Designing a nanobody against a HEPN domain-containing protein

Target sequence: MTLVVNETPGARKSRQQIYDGARGYHLRAEQFAQDNQRPSLIFNVGSVAIEHYLVALCAAHGRMPLNHTYTDLLETVEEVTTLPDSLADEIRALDRIFGLCSLEHYHHGTPEEEDAQTVLRLCRALHDLVPCPDPVPG

Starting nanobody: QVQLQESGGGLVQAGGSLRLSCAASGSFSGLRPDGWYRQAPGKQRELVAVIFGEVMDEADSVKGRFTISRDNAKNTVYLQMDSLRPEDTAVYYCNAWPKWSGFYPYWGQGTQVTVSS

Structure prediction before any mutation:
């Protein structure tokens, strides 16, 4: 069942909470990068932002994913909208290389500066795609 | 008005322990303390530990000795410091960021930790 655009206030609030979570992690990763923090910290925080952006994108189309692995999130997103092929491929590549597990203890091997920059670029691309939930007039 | 209230610093002997805490208060929605930094005299401020949602990290120099934790109900972040060494002597600062602005960190006034030999 797909949620209608004129959702109840509680449903809109839930979508906003999901979106705000993604923005929070994304902005924090950018702040760490600006502060020249180590690449693994930037990478870890940004990877959680990517997960939350994908959930937010699903929620914007009335769909809540069953679990939060990147593979399952991307499958759910692709059922409800179209991602640029390169974006989806790059997110899958991160999952294959680093085995991201966004809801559990997070440990990566040794993400390098290039990996952190890739995650930030993906966060920015996802930010551009995910609609900001606004209060509906009326 | 927003305040970061740091506590728990002081003078301690080497090998000892301290627990720092930092609470955010005021009408400020979404401000959450998430990190501890320190600055020793003549050195740059460095990240000691951070806890942000699902992510935790610690400086290599404190791994295994310091533990960051958070009490969401009290909007408070803690730094448990064990096996303290004289090189841990520094002013420790709490750091918090607003959720939505993304732009201006809030810093506590700092709490002095002094570790004697």
């Amino acid at each position: 069942m797909t949620l209608v655009v004129n959702e109840t206030p509680g449903a809109r609030k839930s979508r906003q909470q999901i979106y705000d979570g993604a923005r929070g992690y994304h902005l924090r990763a950018e702040q760490f990068a600006q502060d020249n923090q180590r690449p693994s910290l930037i990478f870890n925080v940004g990877s959680v932002a990517i997960e939350h952006y994908l959930v937010a994108l699903c929620a914007a189309h009335g769909r809540m994913p069953l679990n939060h692995t990147y593979t399952d999130l991307l499958e759910t997103v692709e059922e409800v909208t179209t991602l640029p092929d390169s974006l989806a491929d790059e997110i899958r590549a991160l999952d294959r290389i680093f085995g991201l597990c966004s809801l559990e203890h997070y440990h990566h091997g040794t993400p390098e500066e290039e990996d952190a920059q890739t995650v930030l670029r993906l966060c920015r691309a996802l930010h551009d795609l995910v609609p900001c939930p606004d209060p509906v007039p009326g | 008005q927003v305040q970061l209230q740091e506590s728990g610093g002081g003078l301690v002997q080497a090998g000892g322990s301290l627990r720092l805490s930092c609470a955010a208060s005021g009408s400020f929605s979404g401000l959450r303390p998430d990190g501890w930094y320190r600055q020793a005299p003549g050195k740059q401020r460095e990240l000691v530990a951070v806890i942000f949602g699902e992510v935790m990290d610690e400086a290599d120099s404190v791994k295994g000795r310091f533990t960051i934790s958070r009490d969401n109900a009290k909007n408070t972040v803690y730094l448990q410091m064990d096996s303290l060494r004289p090189e841990d002597t520094a002013v420790y600062y709490c750091n918090a960021w607003p959720k939505w602005s993304g732009f201006y960190p809030y810093w506590g006034q700092g709490t002095q930790v002094t570790v004697s030999s």

The site is mostly helical. From the binder's CDR2 loop, Phe52 lies against target Gly24, Tyr25 and Arg28, while Val50 and Val55 cover target Phe32, Leu41, Asn44 and Val45. Salt bridges join binder Asp34 to target Arg28, and binder Asp57 and Asp60 to target Arg38. In CDR3, Trp97 rests on target Arg28 and Gln31. Numbering runs sequentially along each chain.

All structures and outcomes here are computed predictions, not laboratory measurements. Each variant is made from the baseline, the best design so far, and compared with it.

1. Is the F52H variant predicted to bind better than the baseline, worse, or the same? About the same, so the baseline stays. His52 in CDR2 keeps the packing against target Tyr25 and Arg28 but loses Gly24, while binder Glu54 gains contact with target Val48. A smaller, more polar ring seems able to stand in for phenylalanine.

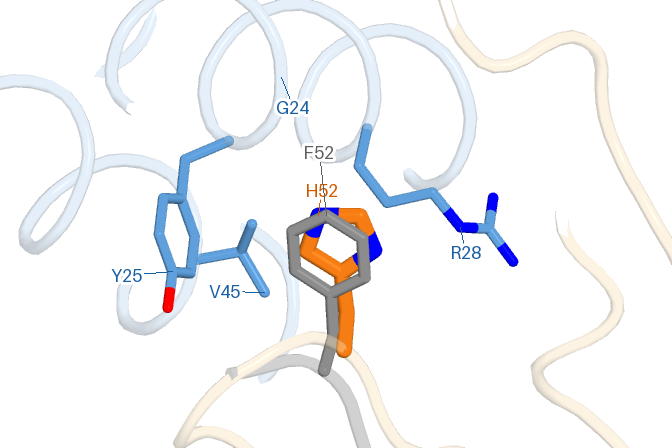
F52H is shown with the old side chain in gray, the new one in orange, and target Gly24, Tyr25, Arg28 and Val45 in blue. Here and below, any dashes link polar atoms that lie close in one sampled model; the description keeps to bonds found in a majority of the models.

2. Is V55Y expected to enhance or reduce affinity? To reduce it. Tyr55 in CDR2 keeps valine's contacts with target Asn44 and Val45, reaches Leu41 and hydrogen-bonds to Asn44. However, binder Val50 loses its own contact with target Leu41, so the large ring may be gaining ground at a neighbor's expense. Valine stays.

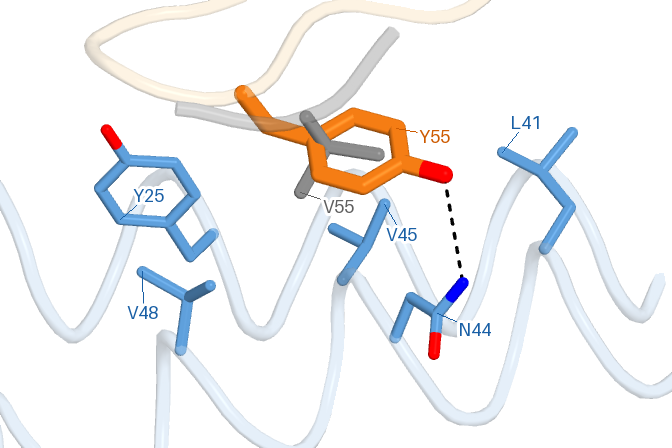
V55Y is shown with target Tyr25, Leu41, Asn44, Val45 and Val48.

3. What is the predicted consequence of F52Y, G53N and W97N for target engagement? Much weaker engagement, and the variant is set aside. It cannot be placed reliably on the target. The mutations alter both binder rings that meet target Arg28 and add a side chain beside target Tyr25, but none can be blamed individually.

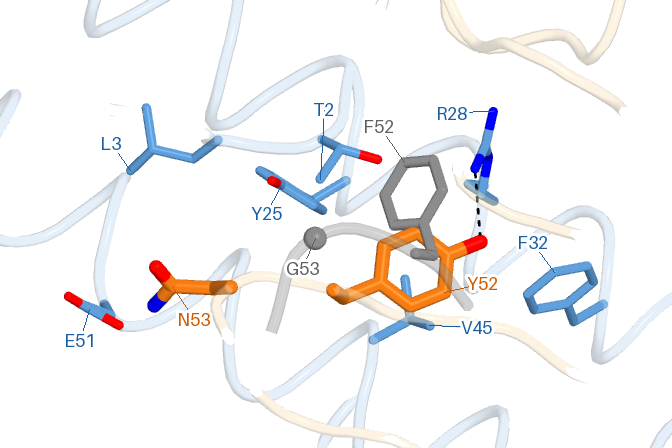
F52Y and G53N are shown with target residues including Tyr25, Arg28, Phe32 and Val45.

4. Does the variant with D34N and F52R rank as better, worse or a tie in the predictions? Far worse, and it is dropped. No dependable binding arrangement emerges. The binder gives up the CDR1 acid that pairs with target Arg28 and puts a positive charge near that same arginine. Either mutation could plausibly hurt.

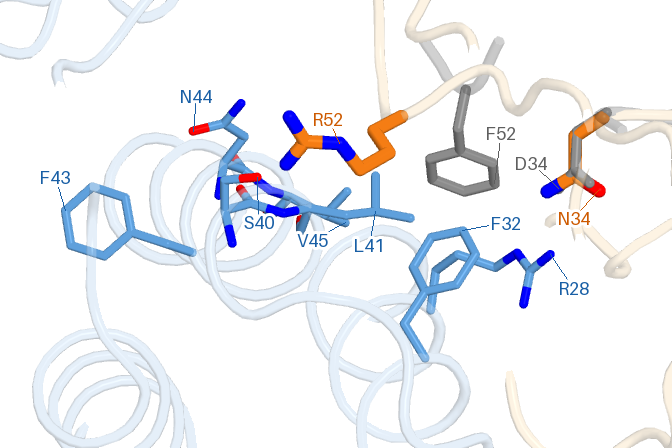
D34N and F52R are laid onto the baseline's pose, with target residues including Arg28, Phe32, Leu41 and Val45.

5. Would F52R alone be expected to make binding weaker or stronger? Much weaker, so Phe52 stays. The binder's placement is again uncertain, even with its Asp34 intact, so this mutation is enough to do the damage. A flexible, positive side chain probably suits neither the packing against target Tyr25 nor the charge of target Arg28.

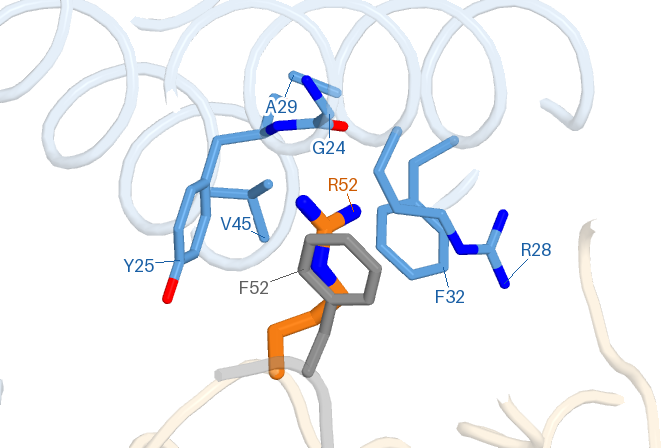
F52R is laid onto the baseline's pose, with target residues including Gly24, Tyr25, Arg28 and Phe32.

6. If you tried F103H, what would you anticipate for binding? Essentially no predicted change, and the baseline stands. Phe103 in CDR3 only grazes target Gln31, and histidine makes no consistent contact. In this design, the position appears to have little to lose.

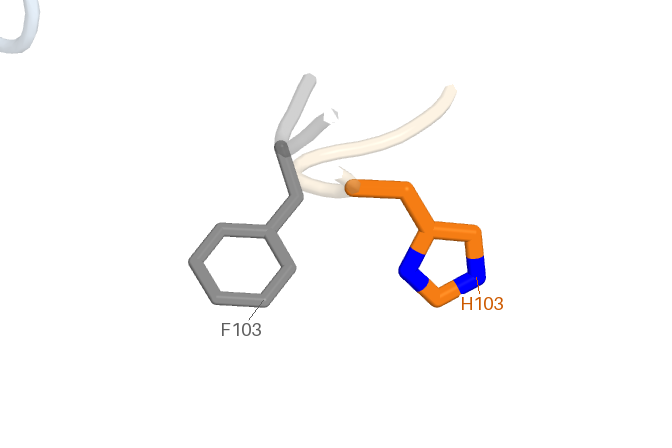
F103H is shown with the old binder laid onto the new pose and no target residue near enough to draw.

7. Is the variant with F52Q and G102Y modelled as a better binder, a worse one, or the same? Far worse, and it is not kept. Its position on the target is unresolved. Glutamine removes the ring beside target Tyr25, while tyrosine adds bulk where the backbone of binder Gly102 hydrogen-bonds to target Gln31. Lost packing, crowding or both could be responsible.

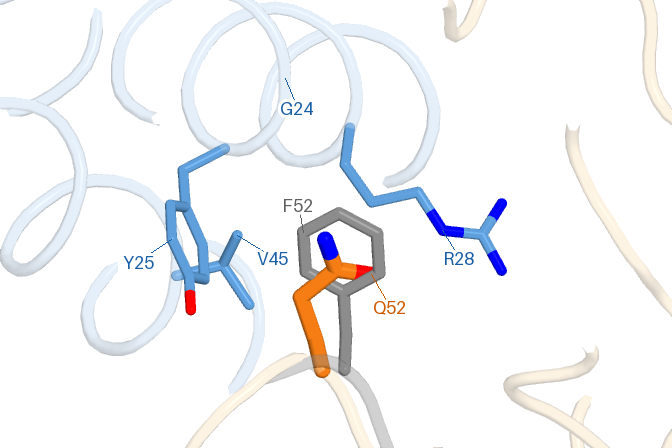
F52Q is shown with target Gly24, Tyr25, Arg28 and Val45.

8. Are F52L and G53S together expected to raise or lower affinity? To lower it, so neither is kept. Binder Leu52 trades target Gly24 for Phe32 and Val45, and Ser53 packs against and hydrogen-bonds to target Tyr25, which glycine only brushes. Yet the backbone hydrogen bonds from binder Glu54 to target Tyr25 and binder Gly102 to target Gln31 disappear. The new contacts apparently fail to make up for the old.

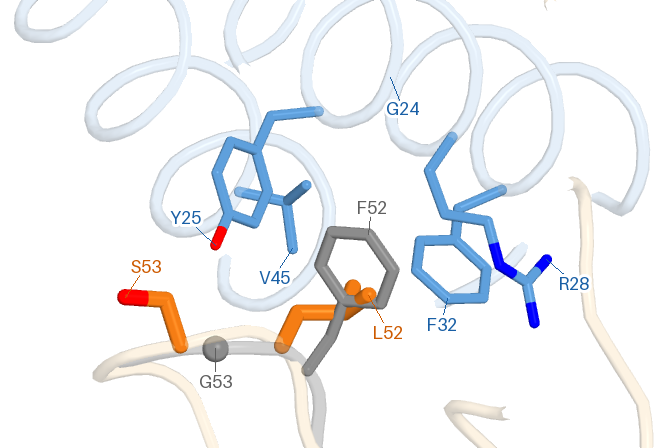
F52L and G53S are shown with target Gly24, Tyr25, Arg28, Phe32 and Val45.

9. What is G53P predicted to do to target engagement? Weaken it, so glycine stays. Proline, like glycine, hardly meets target Tyr25, but its neighbors rearrange. Binder Phe52 leaves target Gly24 for Phe32 and Val45, and binder Glu54 gains target Val48 while losing its backbone hydrogen bond to Tyr25. Binder Gly102 also loses its bond to target Gln31. Proline's restricted backbone may distort CDR2.

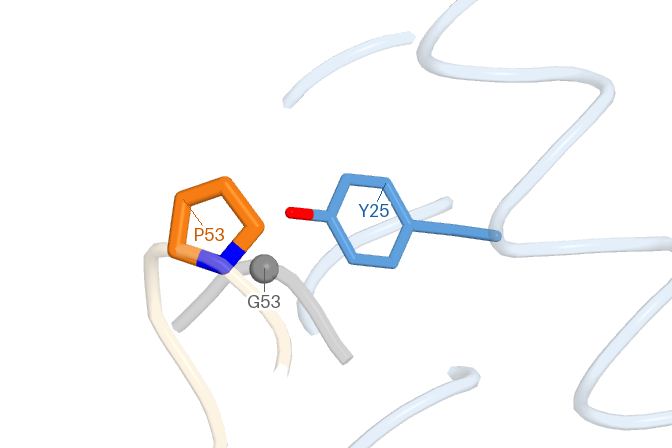
G53P is shown with target Tyr25.

10. Better, worse or a tie: how do D57I, W100Y and G102L fare in the predictions? Far worse, leaving the baseline unchanged. No reliable complex is modelled. Isoleucine cannot replace the salt bridge from binder Asp57 to target Arg38, which is one plausible cost. CDR3 also changes at Trp100, which skims target Asp20 and Leu27, and at Gly102, so the cause remains open.

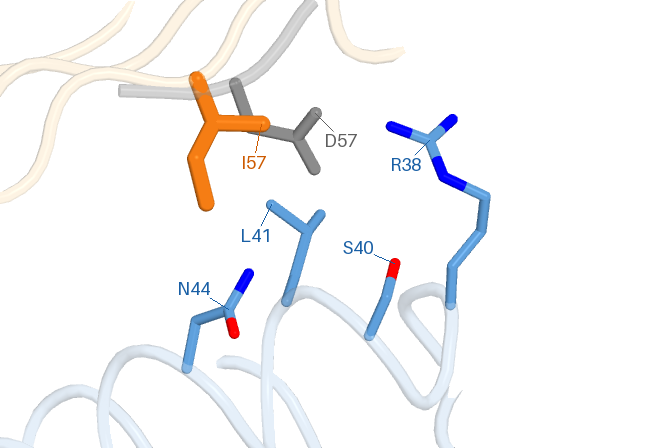
D57I is shown with target Arg38, Ser40, Leu41 and Asn44.

11. Would the variant with W97R and K99V bind more weakly or more strongly? More strongly, by prediction, and it becomes the baseline. Arg97 in CDR3 gives up tryptophan's packing against target Arg28, keeps Gln31 and forms a salt bridge with Asp35. Binder Val99, like the lysine before it, makes only glancing contact. Binder Glu54 gains a hydrogen bond to target His52, while Gly102 loses its bond to target Gln31. The new charge pair is a likely contributor, though the mutations are not tested separately.

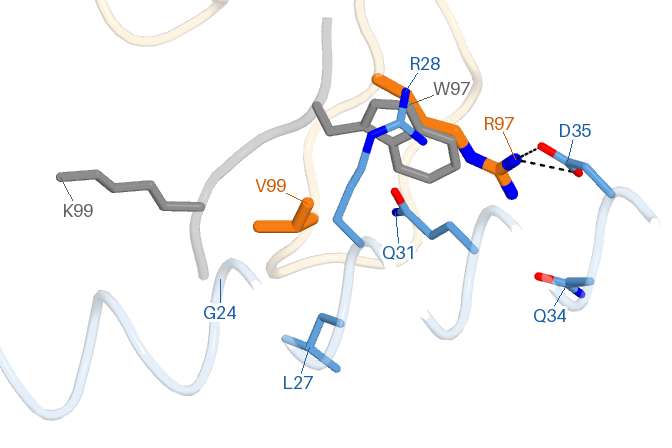
W97R and K99V are shown with target residues including Leu27, Arg28, Gln31 and Asp35.

12. If you added V50L, V99L and W100L, what outcome would you anticipate? A predicted improvement in binding, and all three are carried forward. The binder shifts, and its Leu99 now nestles against target Leu3, Gly24, Leu27 and Arg28. Leu100 brushes target Met1 and Leu3, where tryptophan has no steady partner, and Leu50 keeps target Phe32 but loses Leu41. Binder Glu54 adds packing against target Tyr25, and Arg97 a backbone hydrogen bond to target Arg28. Leucine's longer reach at 99 may help, but the credit belongs to the set.

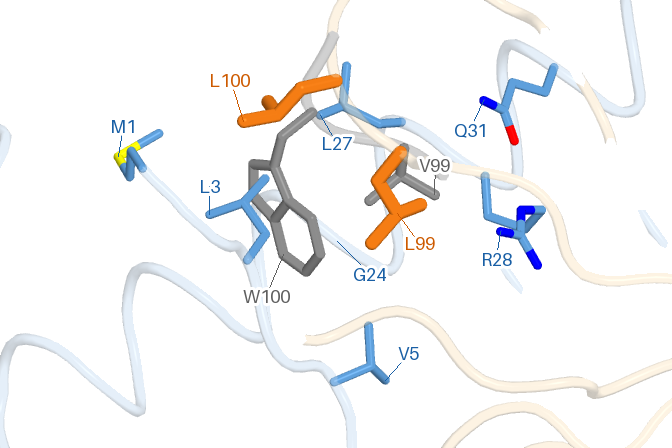
V99L and W100L are shown with target residues including Met1, Leu3, Gly24, Leu27 and Arg28.

13. Is the G102P variant predicted to bind better, worse, or the same? Better, making it the new baseline. Binder Gly102 has no lasting contact by now, whereas proline sits against target Leu27, Arg28 and Gln31. The pose shifts again: binder Leu100 reaches target Arg23, and Arg97 packs against target Arg28, despite their like charges, as Leu99 leaves it. Binder Arg97 and Pro98 lose backbone hydrogen bonds to the target. Proline probably supplies a compact nonpolar surface and may also stiffen CDR3.

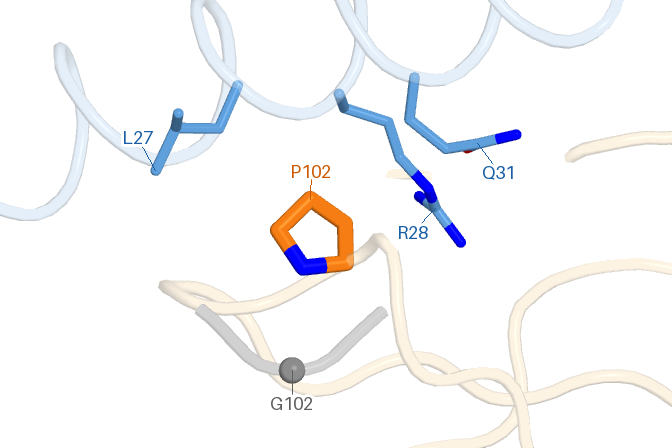
G102P is shown with target Leu27, Arg28 and Gln31, with the old binder laid onto the new pose.

14. Are F52M and R97Q expected to enhance affinity or reduce it? To reduce it, and the baseline holds. Binder Met52 keeps target Tyr25 and Arg28 but loses Gly24. Gln97 removes the like-charge pairing with target Arg28, but also the salt bridge to Asp35 and the packing against Gln31, which binder Pro102 loses too. Either mutation could account for the decline.

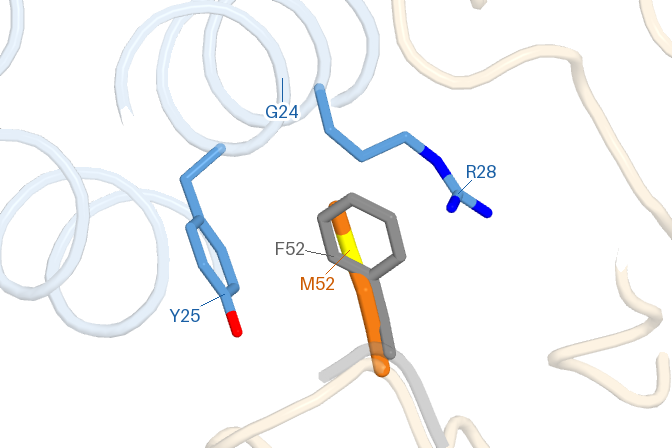
F52M is shown with target Gly24, Tyr25 and Arg28.

15. What consequence do R97N and P102L have for predicted engagement? It becomes much weaker, so neither is kept. Both new residues hydrogen-bond to target Gln31, Leu102 through its backbone. However, the salt bridge to target Asp35 is gone, leucine retains proline's packing only at target Leu27, and binder Phe103 comes away from target Glu30 and Gln31. The pair seems to loosen CDR3's fit along the helix.

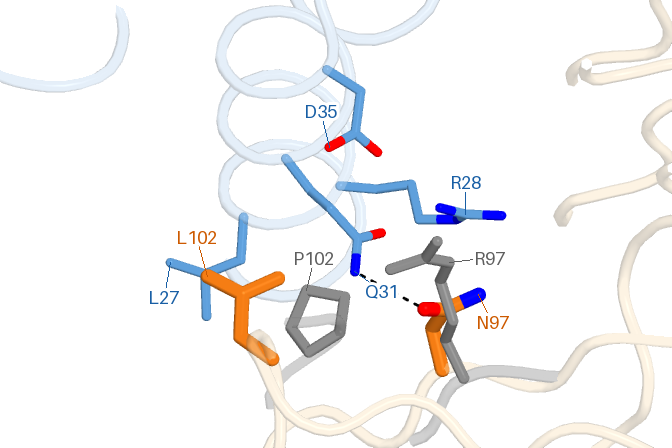
R97N and P102L are shown with target Leu27, Arg28, Gln31 and Asp35.

16. Does the variant with D34Q, D57T and R97G come out better, worse or tied in the modelling? Far worse, and it is discarded. It finds no trustworthy pose. Each mutation removes the binder's half of a salt bridge, to target Arg28, Arg38 and Asp35 respectively. This suggests that charge pairing matters collectively, without showing which pair matters most.

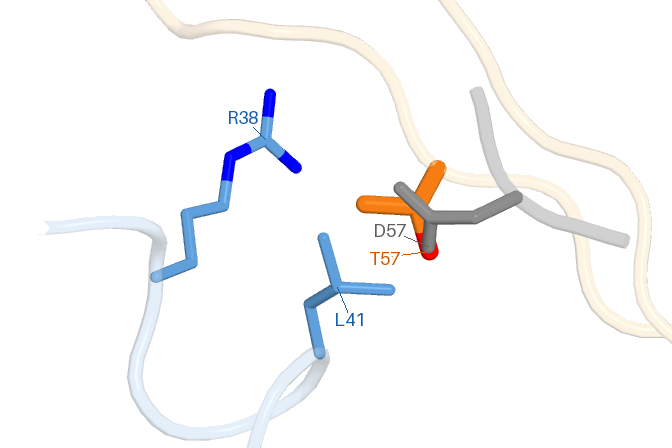
D57T is shown with target Arg38 and Leu41.

17. Would E58Y be expected to weaken or strengthen binding? Probably neither; the two are roughly equal, and glutamate stays. Glu58 in CDR2 has only slight contact with target Arg38, while Tyr58 makes a backbone hydrogen bond to it. Such a bond need not depend on the side chain, which may explain the indifference.

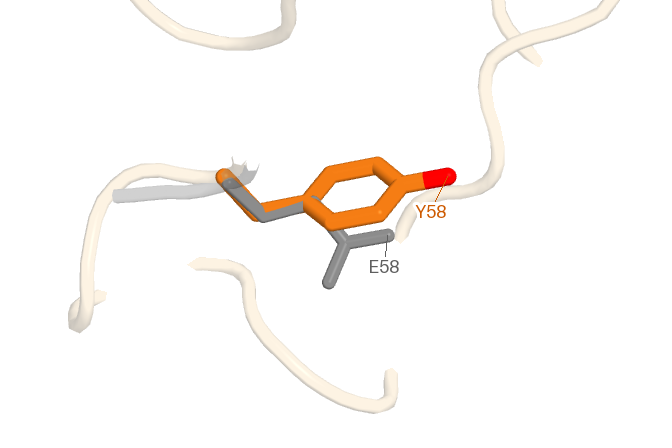
E58Y is shown with no target residue near enough to draw.

18. If you tried G53P on the current baseline, what would you anticipate? A decline in predicted binding, so glycine stays. Proline now makes a backbone hydrogen bond to target Tyr25, and binder Glu54 gains target Val48. As before, though, Glu54 loses its own backbone bond to Tyr25, and binder Phe52 loses target Gly24. The repeated losses suggest that glycine lets its neighbors settle against the helix.

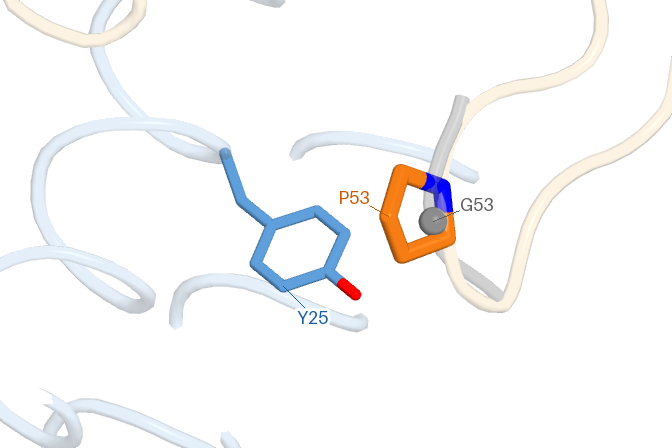
G53P is shown with target Tyr25.

The best design is variant 13, which carries V50L, W97R, K99L, W100L and G102P. It is predicted to bind far better than the starting nanobody, and its interface is modelled with confidence.

Final sequence: QVQLQESGGGLVQAGGSLRLSCAASGSFSGLRPDGWYRQAPGKQRELVALIFGEVMDEADSVKGRFTISRDNAKNTVYLQMDSLRPEDTAVYYCNARPLLSPFYPYWGQGTQVTVSS

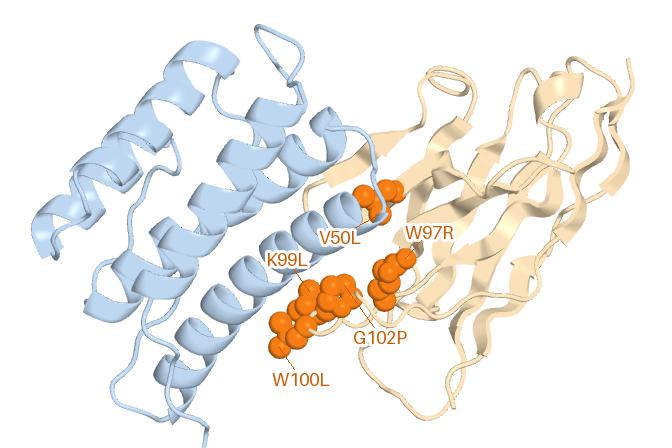
The whole final complex is shown with the target in pale blue, the binder in pale orange and the side chains that differ from the start as orange spheres.

What does this target want from a binder? The predictions favor complementary charges: binder Asp34 and Asp57 opposite target Arg28 and Arg38, and binder Arg97 opposite target Asp35. Every variant that removes one of these fares worse, although always alongside other mutations.

In CDR2, they favor a flat ring at 52 against target Tyr25 and Arg28, with phenylalanine and histidine about equal. Next come glycine at 53, a backbone hydrogen bond from Glu54 to target Tyr25, and a compact valine at 55, while Leu50 covers target Phe32. In CDR3, they favor nonpolar side chains along the helix: leucines at 99 and 100 near target Asp20, Arg23 and Gly24, and proline at 102 against target Leu27, Arg28 and Gln31. That proline is the only gain traced to a single mutation. Binder Phe103 ends up against target Glu30, Gln31 and Gln34, so its early tolerance of histidine may no longer hold.

The predictions argue against arginine at binder position 52, proline at 53 and tyrosine at 55, and more generally against adding a hydrogen bond at the cost of the neighbors' fit.